# Nanobody design against phosphomevalonate dehydratase

The target is phosphomevalonate dehydratase from Ignisphaera.

Target sequence: MPSKRTLIAKVKARVVGRSVSGEALVSTVPISFLGDVDKETGVIISPENPLKGVSIANRILVVERTRGSTVGIYVLYALAKRGRAPKAIVASKPDPVVIAGSVLCDVTYVYGVPRNVIEKIRCGDLVDVDAERGEVMFWRVER

Starting nanobody, numbered sequentially along the chain: DVQLVESGGGLVQPGGSLRLSCAASESIAGILLLAWYRQGPGEQRELVAVISDILRIFYADSVKGRFTISRDNAKNMVYLLMSNLRPEDTAVYYCNRIPPGPWGQGTQVTVSS

Backbone model:
Amino acid sequence: MPSKRTLIAKVKARVVGRSVSGEALVSTVPISFLGDVDKETGVIISPENPLKGVSIANRILVVERTRGSTVGIYVLYALAKRGRAPKAIVASKPDPVVIAGSVLCDVTYVYGVPRNVIEKIRCGDLVDVDAERGEVMFWRVER
Amino acid sequence: DVQLVESGGGLVQPGGSLRLSCAASESIAGILLLAWYRQGPGEQRELVAVISDILRIFYADSVKGRFTISRDNAKNMVYLLMSNLRPEDTAVYYCNRIPPGPWGQGTQVTVSS
């Protein structure tokens, strides 16, 4: 099933971790790994999140910001051990808890993406993270 | 709780180097994340560098390329090698695990001409 892709944006950003590519899962509300995500399945369980019932596993989670909690590192770690962590987390604002979790869990963390770029991204868009260049590309995939 | 004691600070000229040490009261081999923080005058404590048990490392942008974090599990030590120091690196430096345990007194680094 061949796809056409159109570049939405190419931006400089801070990348913690390795280069990855994957499908965007966009949260329109901040996510806390403690309380908003099931530590065994990666499923979003927050009733206030439109993505409730959707797993973050092996997706690139796109969110303006996270709500940091030092206990949230344990949720991300548990998911990573089960193979259900996201490939990457992409955000506008840095979160030191997620930085630490990225280091521990080998989950790529991208921050400093402008808010107006985040607002253009939709679930299903393709995200290419280039850790060496500190760049992120977002592509709209037409099916 | 592991106790962590910082040392090695001092007064240094711009462009100079210092090695900070962090001695642990018990084994650090099982500690998944160790970090250095700093707090400048009138500022909040900020993360400087993180090192995992398998030697994955993060540096804050302000210090990347100038600072090196390391850990020696056999000696229960964490180190921060600081080079090409600048006046804005002036701060009290702290080491801790993540999530943090009790904070030590820190070690003062002063960079002045």

All structures and effects on binding here come from computation, not experiment.

## CDR2 and the CDR3 prolines

The first mutant is S52L. In the binder's CDR2, S52 only grazes V103, on a target helix. The edit is predicted to weaken binding sharply. No reliable pose emerges, which suggests that leucine is too bulky for this spot.

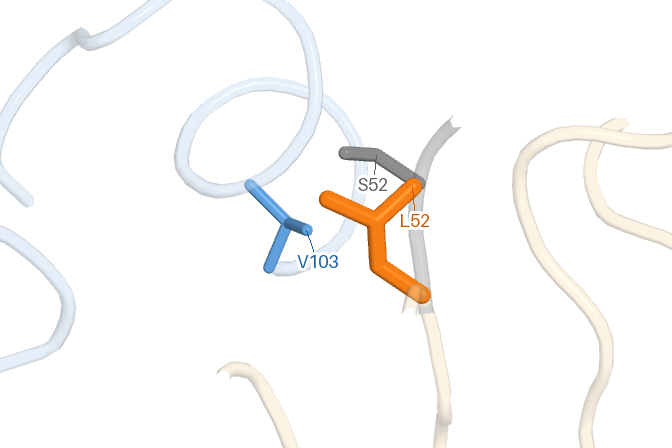
S52L beside target V103, with the old side chain gray, the new one orange and target residues blue. Each close-up shows one of several predicted models, with close polar atoms joined by dashes; the text goes by what most predictions agree on, which may be fewer bonds.

R56H/F58I alters R56, which lies against target V103 and D106 and hydrogen-bonds to the backbone of L104, and F58, which rests on target V16 and I99. In silico, this looks like a major downgrade. The placement is uncertain. Histidine lacks arginine's reach and isoleucine lacks the broad ring, so either could be responsible.

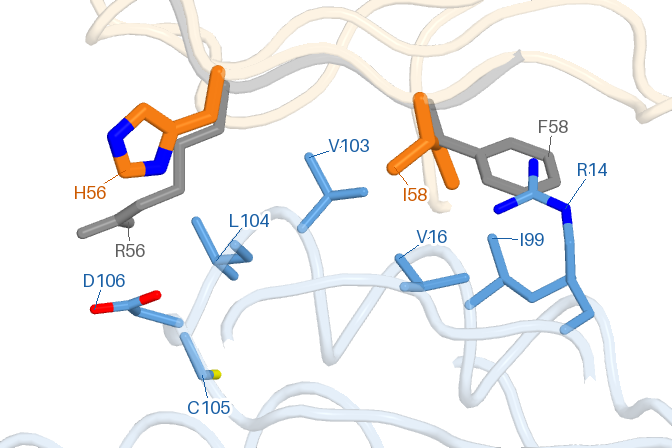
R56H/F58I overlaid on the earlier pose, with target R14, V16, I99, V103, L104 and D106.

S52Y/P100Y puts tyrosines at S52, beside target V103, and at CDR3's P100, which touches target T70. Predicted affinity falls relative to the current lead. The complex cannot be modelled with confidence; crowding at 52 is plausible, but the second edit clouds the comparison.

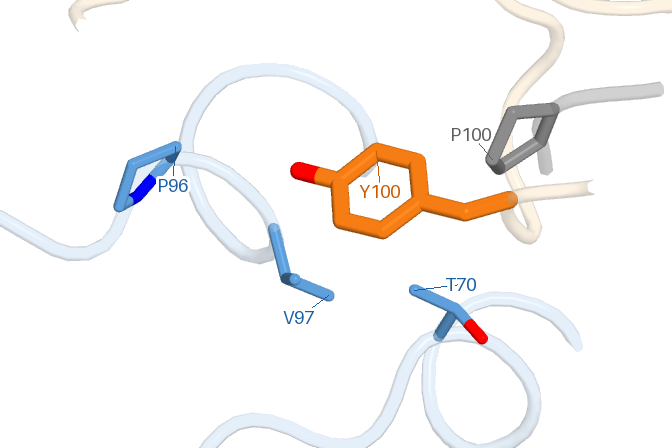
P100Y with target T70, P96 and V97.

S52W/P99Y replaces the same serine and P99, which sits against target T70 and Y74. Of the two designs, the current lead is the better predicted binder by far. Again there is no dependable pose. Tryptophan may not fit, or CDR3 may need the proline's rigidity.

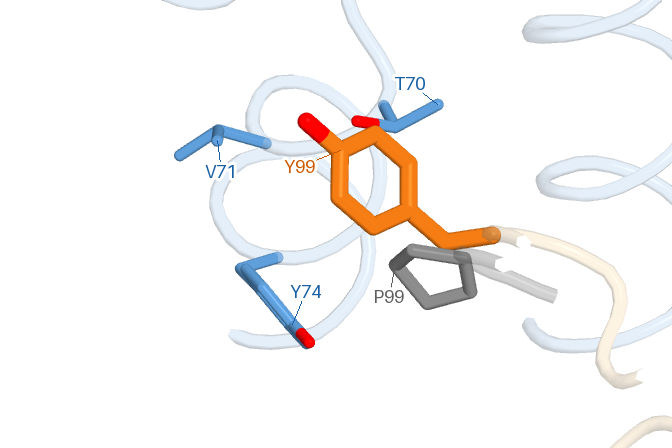
P99Y overlaid on the earlier pose, with target T70, V71 and Y74.

## CDR2 and the target's strands

I54R changes a CDR2 residue with no stable target contact. The edit strengthens predicted binding, and the mutant becomes the current lead. R54 makes no lasting contact either, but binder R56 gains a hydrogen bond to the backbone of target V103. The benefit may be indirect, through the loop's conformation.

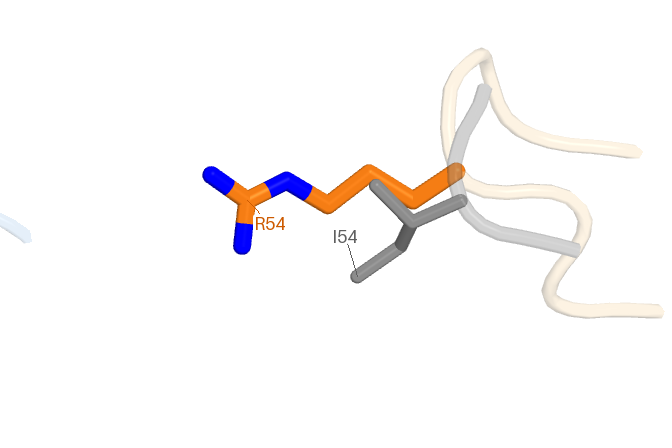
I54R, with no target residue near enough to be drawn.

Next is F58Y/Y59E. In the current lead, F58 covers target R14, V16 and I99, while Y59 hydrogen-bonds to R14 through its backbone. Computationally this is an upgrade, and both edits are carried forward. Y58 keeps the ring's packing and adds a hydrogen bond to target Y111. E59 retains the backbone bond and puts negative charge near the positive R14. Either edit could offset the contacts lost between binder L32 and target Y74, and between binder P100 and target T70.

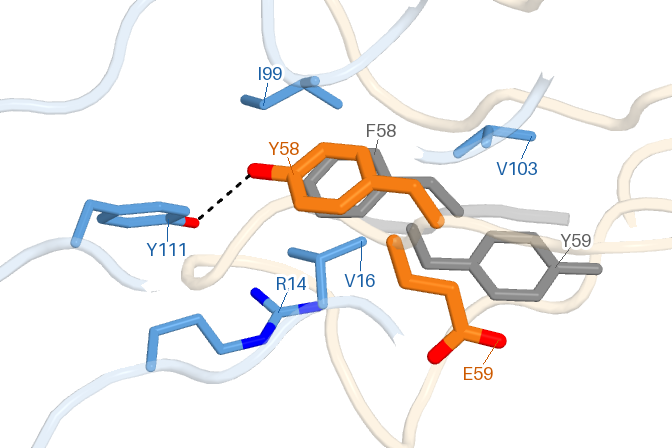
F58Y/Y59E with target R14, V16, I99, V103 and Y111.

L33R/Y58N changes CDR1's L33, nestled against target A100, V103 and L104, and Y58, with its ring packing and bond to target Y111. Predicted affinity falls steeply. No trustworthy pose is found. Burying a charge among nonpolar side chains is probably costly, as is giving up the ring.

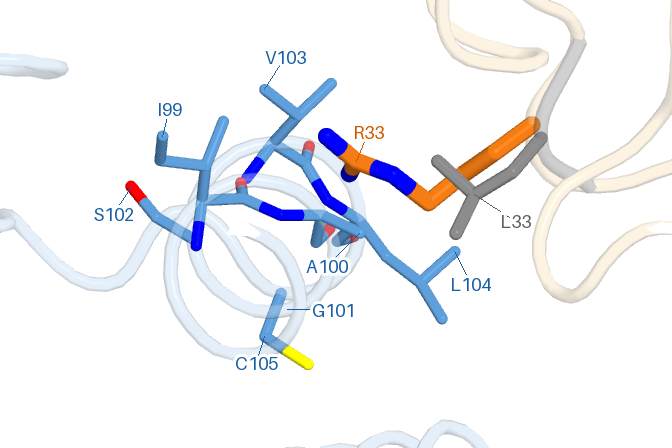
L33R overlaid on the earlier pose, with target A100, V103 and L104.

## CDR3 and the target's helices

Y58A/I98L removes that same ring and alters CDR3's I98, which touches target A100 and makes a backbone hydrogen bond to Y74. The current lead is predicted to be the better binder. A58 merely brushes target V16, I99 and V103, and E59 loses its bond to target R14. L98 keeps its backbone bond but packs against target T70. New contacts from binder L47 and V50 apparently do not compensate for the losses.

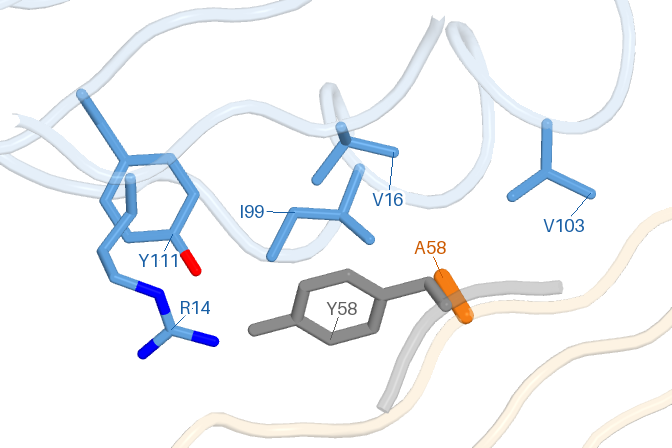
Y58A with target R14, V16, I99, V103 and Y111.

I98V/P100H shortens I98, against target A100 and Y74, and replaces P100, now only skimming target T70. The pair weakens predicted binding. V98 is in marginal contact with target I73, Y74 and A100 and lacks the backbone bond, while H100 finds no stable partner. Looser CDR3 packing is a likely cause.

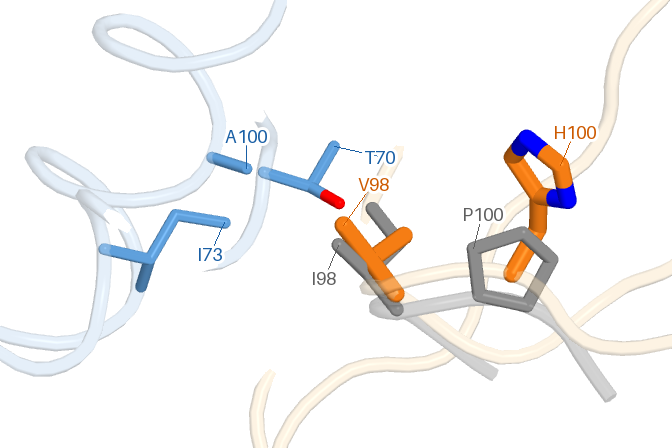
I98V/P100H with target T70, I73 and A100.

## Margins of CDR1 and CDR2

L34V/I57T edits L34, which has no persistent target contact, and I57, which lightly touches target V103. In the model this looks like an upgrade, and the mutant becomes the current lead. V34 still stays clear of the target and T57 still only grazes it, so the contacts do not explain the gain.

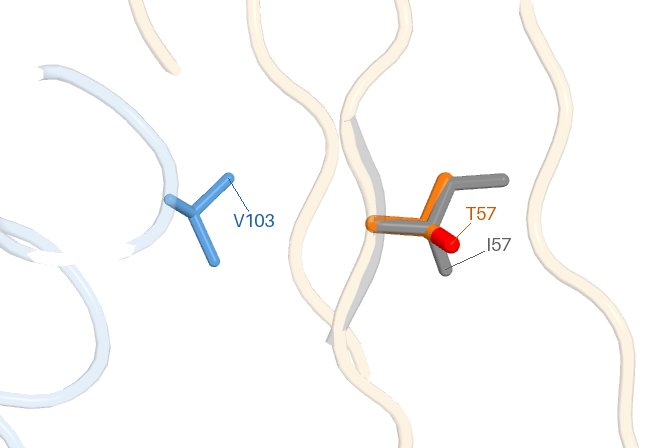
I57T with target V103.

## Around the target's V103 and L104

S52E/P99E introduces acids at S52, which now packs against target V103, and P99, against target T70 and Y74. Predicted affinity drops far below that of the current lead. The binder shifts: E52 hydrogen-bonds to target Y77, E99 keeps only Y74, and L33 leaves target A100 and V103 for Y74 and Y77. New polar bonds seem a poor exchange for the original hydrophobic fit.

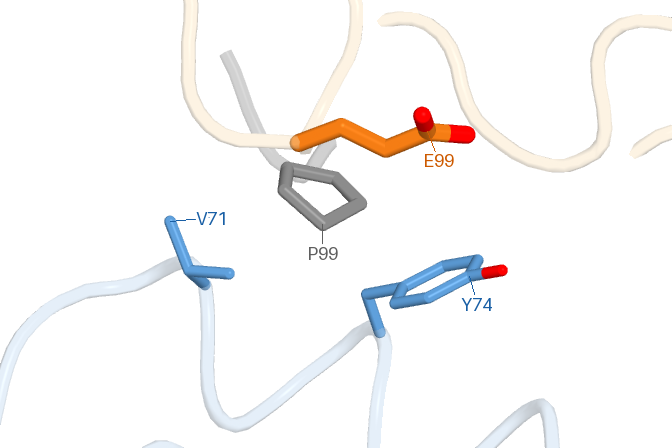
P99E with target V71 and Y74, the old binder overlaid on the new pose.

S52M changes only the serine against target V103. The current lead is by far the better predicted binder. The pose moves again, with M52 reaching target Y77 and L104 and L33 losing target A100 and V103. Like S52L, this single edit suggests that even a nonpolar side chain is disruptive here if it is large.

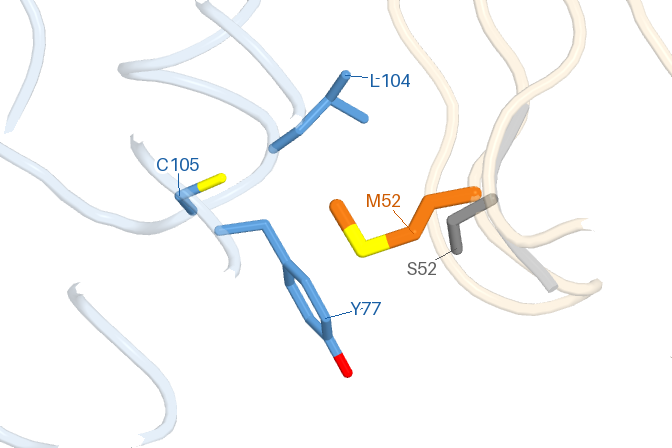
S52M with target Y77, L104 and C105, the old binder overlaid on the new pose.

S52T/Y58W enlarges both S52, on target V103, and Y58, which spans target R14, V16, I99 and Y111. The modelled effect is much weaker binding. T52 touches target V103 and L104, but L33 and V50 lose their hold on V103. W58 keeps target V16 and I99 and adds V103, yet gives up R14 and Y111. Extra bulk at either position may spoil the fit.

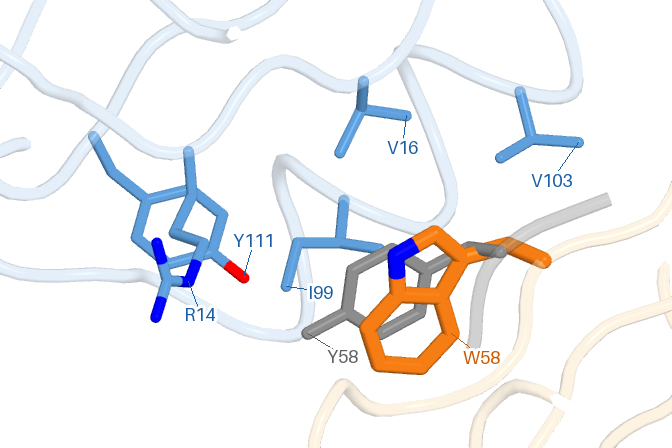
Y58W with target R14, V16, I99, V103 and Y111.

L33I/R56H alters L33, on target A100, V103 and L104, and R56, which bonds to the backbone of V103 and L104 and touches D106. In silico, this is a severe downgrade. I33 loses target A100, and H56 only brushes V103, without hydrogen bonds. Those backbone bonds probably need arginine's length, although the change in branching at 33 may also matter.

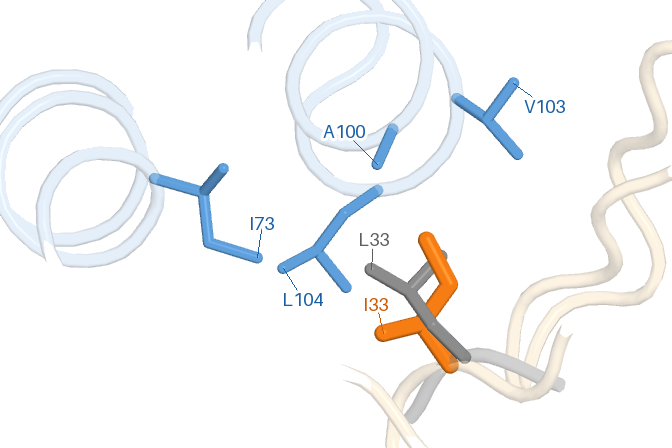
L33I with target I73, A100, V103 and L104.

## The helical face under CDR3 and CDR1

I98F/P99V changes I98, now against target T70 and A100, and P99, against target T70 and Y74. Predicted affinity stays about level, and the current lead is retained. F98 packs on target I73 and A100, while V99 has just a light touch on T70. The larger ring may make up for packing lost elsewhere.

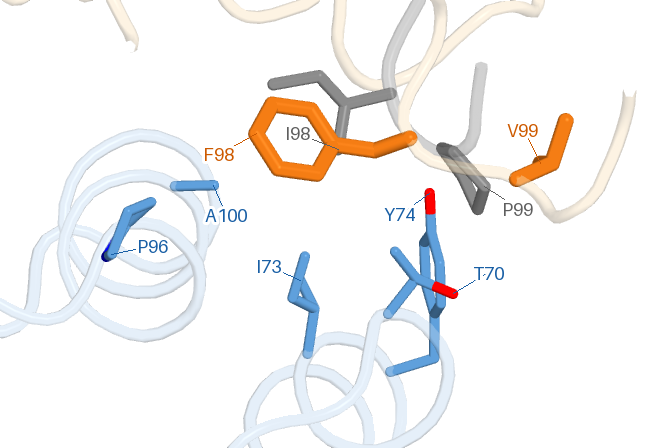
I98F/P99V with target T70, I73, Y74, P96 and A100.

L33M replaces only the leucine lying against target A100, V103 and L104. The predictions favor the current lead by a wide margin. M33 keeps target A100 and L104 but trades V103 for I73. Methionine is also nonpolar and similar in size, so leucine's particular shape appears to matter.

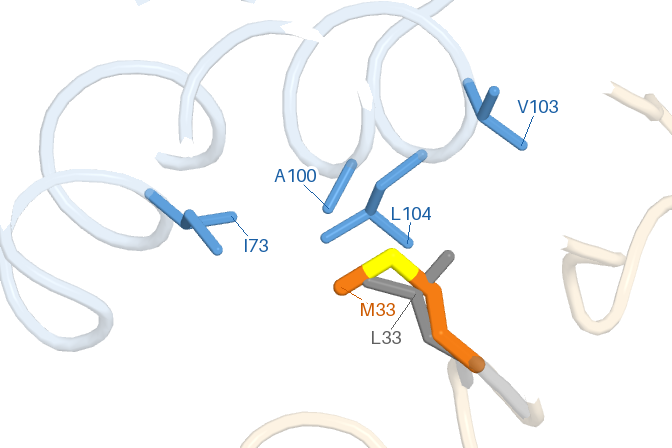
L33M with target I73, A100, V103 and L104.

S52A/Y58G trims S52, on target V103, and strips away Y58's side chain, which packs from target R14 to Y111. This greatly weakens predicted binding. A52 still contacts V103, but G58 scarcely reaches the target, and E59 loses its bond to target R14. The missing ring is the likelier cause, though alanine's effect is not isolated.

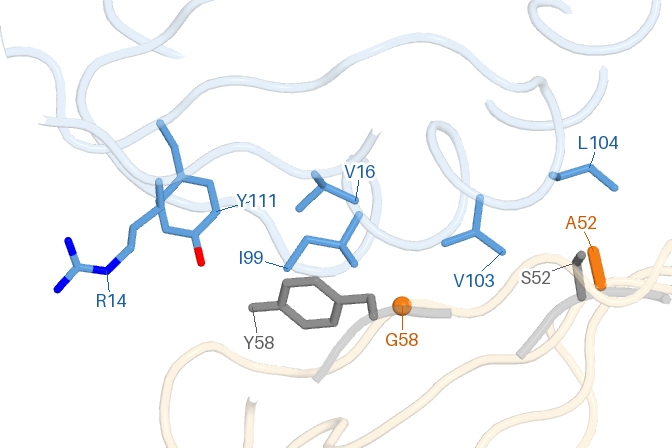
S52A/Y58G with target R14, V16, I99, V103, L104 and Y111.

L33W/I51L changes L33, on target A100, V103 and L104, and CDR2's I51, which just grazes V103. Computationally, this looks like a large downgrade. No convincing pose results. Tryptophan may overfill the leucine's site, but a contribution from I51L cannot be excluded.

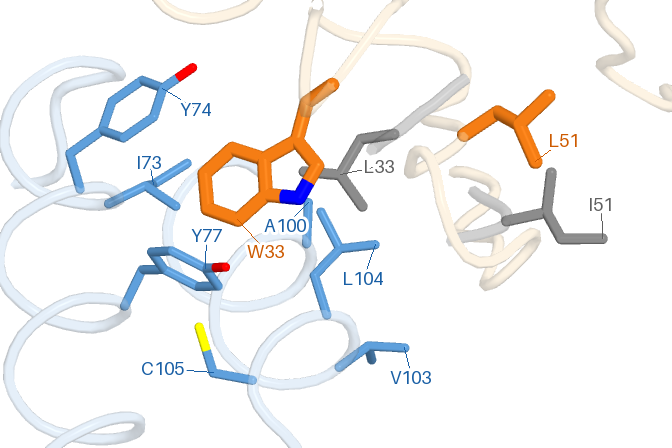
L33W/I51L overlaid on the earlier pose, with target Y77, A100, V103 and L104.

## What the target wants from a binder

The best design carries L34V/I54R/I57T/F58Y/Y59E. It is predicted to bind far better than the starting nanobody, with a confidently modelled interface.

Final sequence: DVQLVESGGGLVQPGGSLRLSCAASESIAGILLVAWYRQGPGEQRELVAVISDRLRTYEADSVKGRFTISRDNAKNMVYLLMSNLRPEDTAVYYCNRIPPGPWGQGTQVTVSS

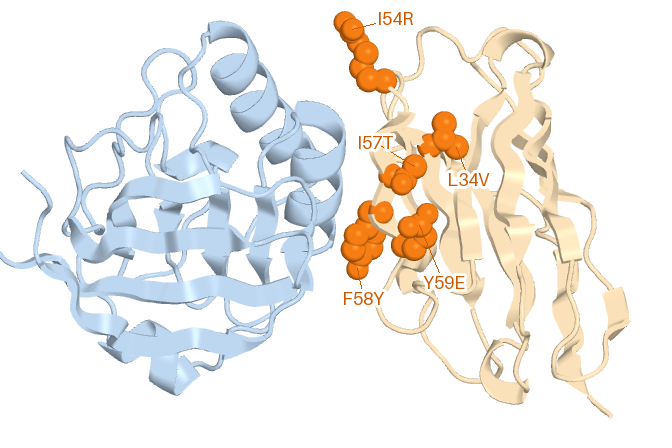
The final complex, with the target pale blue, the binder pale orange and side chains that differ from the start as orange spheres.

The predictions favor a close nonpolar fit over the target's A100, V103 and L104. Leucine at binder position 33 supplies it, flanked by L32 and V50, with a small serine at 52. Binder R56 adds long-reaching hydrogen bonds to the backbone of target V103 and L104.

On the strand side, they favor tyrosine at 58, whose ring covers target R14, V16 and I99 and whose hydroxyl can bond to Y111. Binder E59 holds target R14 through its backbone, and framework D61 forms a salt bridge with it. In CDR3, nonpolar residues at 98 and 99 suit target T70, Y74 and A100, with some latitude in shape.

The predictions argue against enlarging 52, replacing L33, shortening R56 or exchanging Y58 for a small residue or tryptophan, although the evidence against changes at 56 and 58 comes from paired edits. Positions with little direct contact also deserve attention, since predicted gains come from I54R and from L34V/I57T together.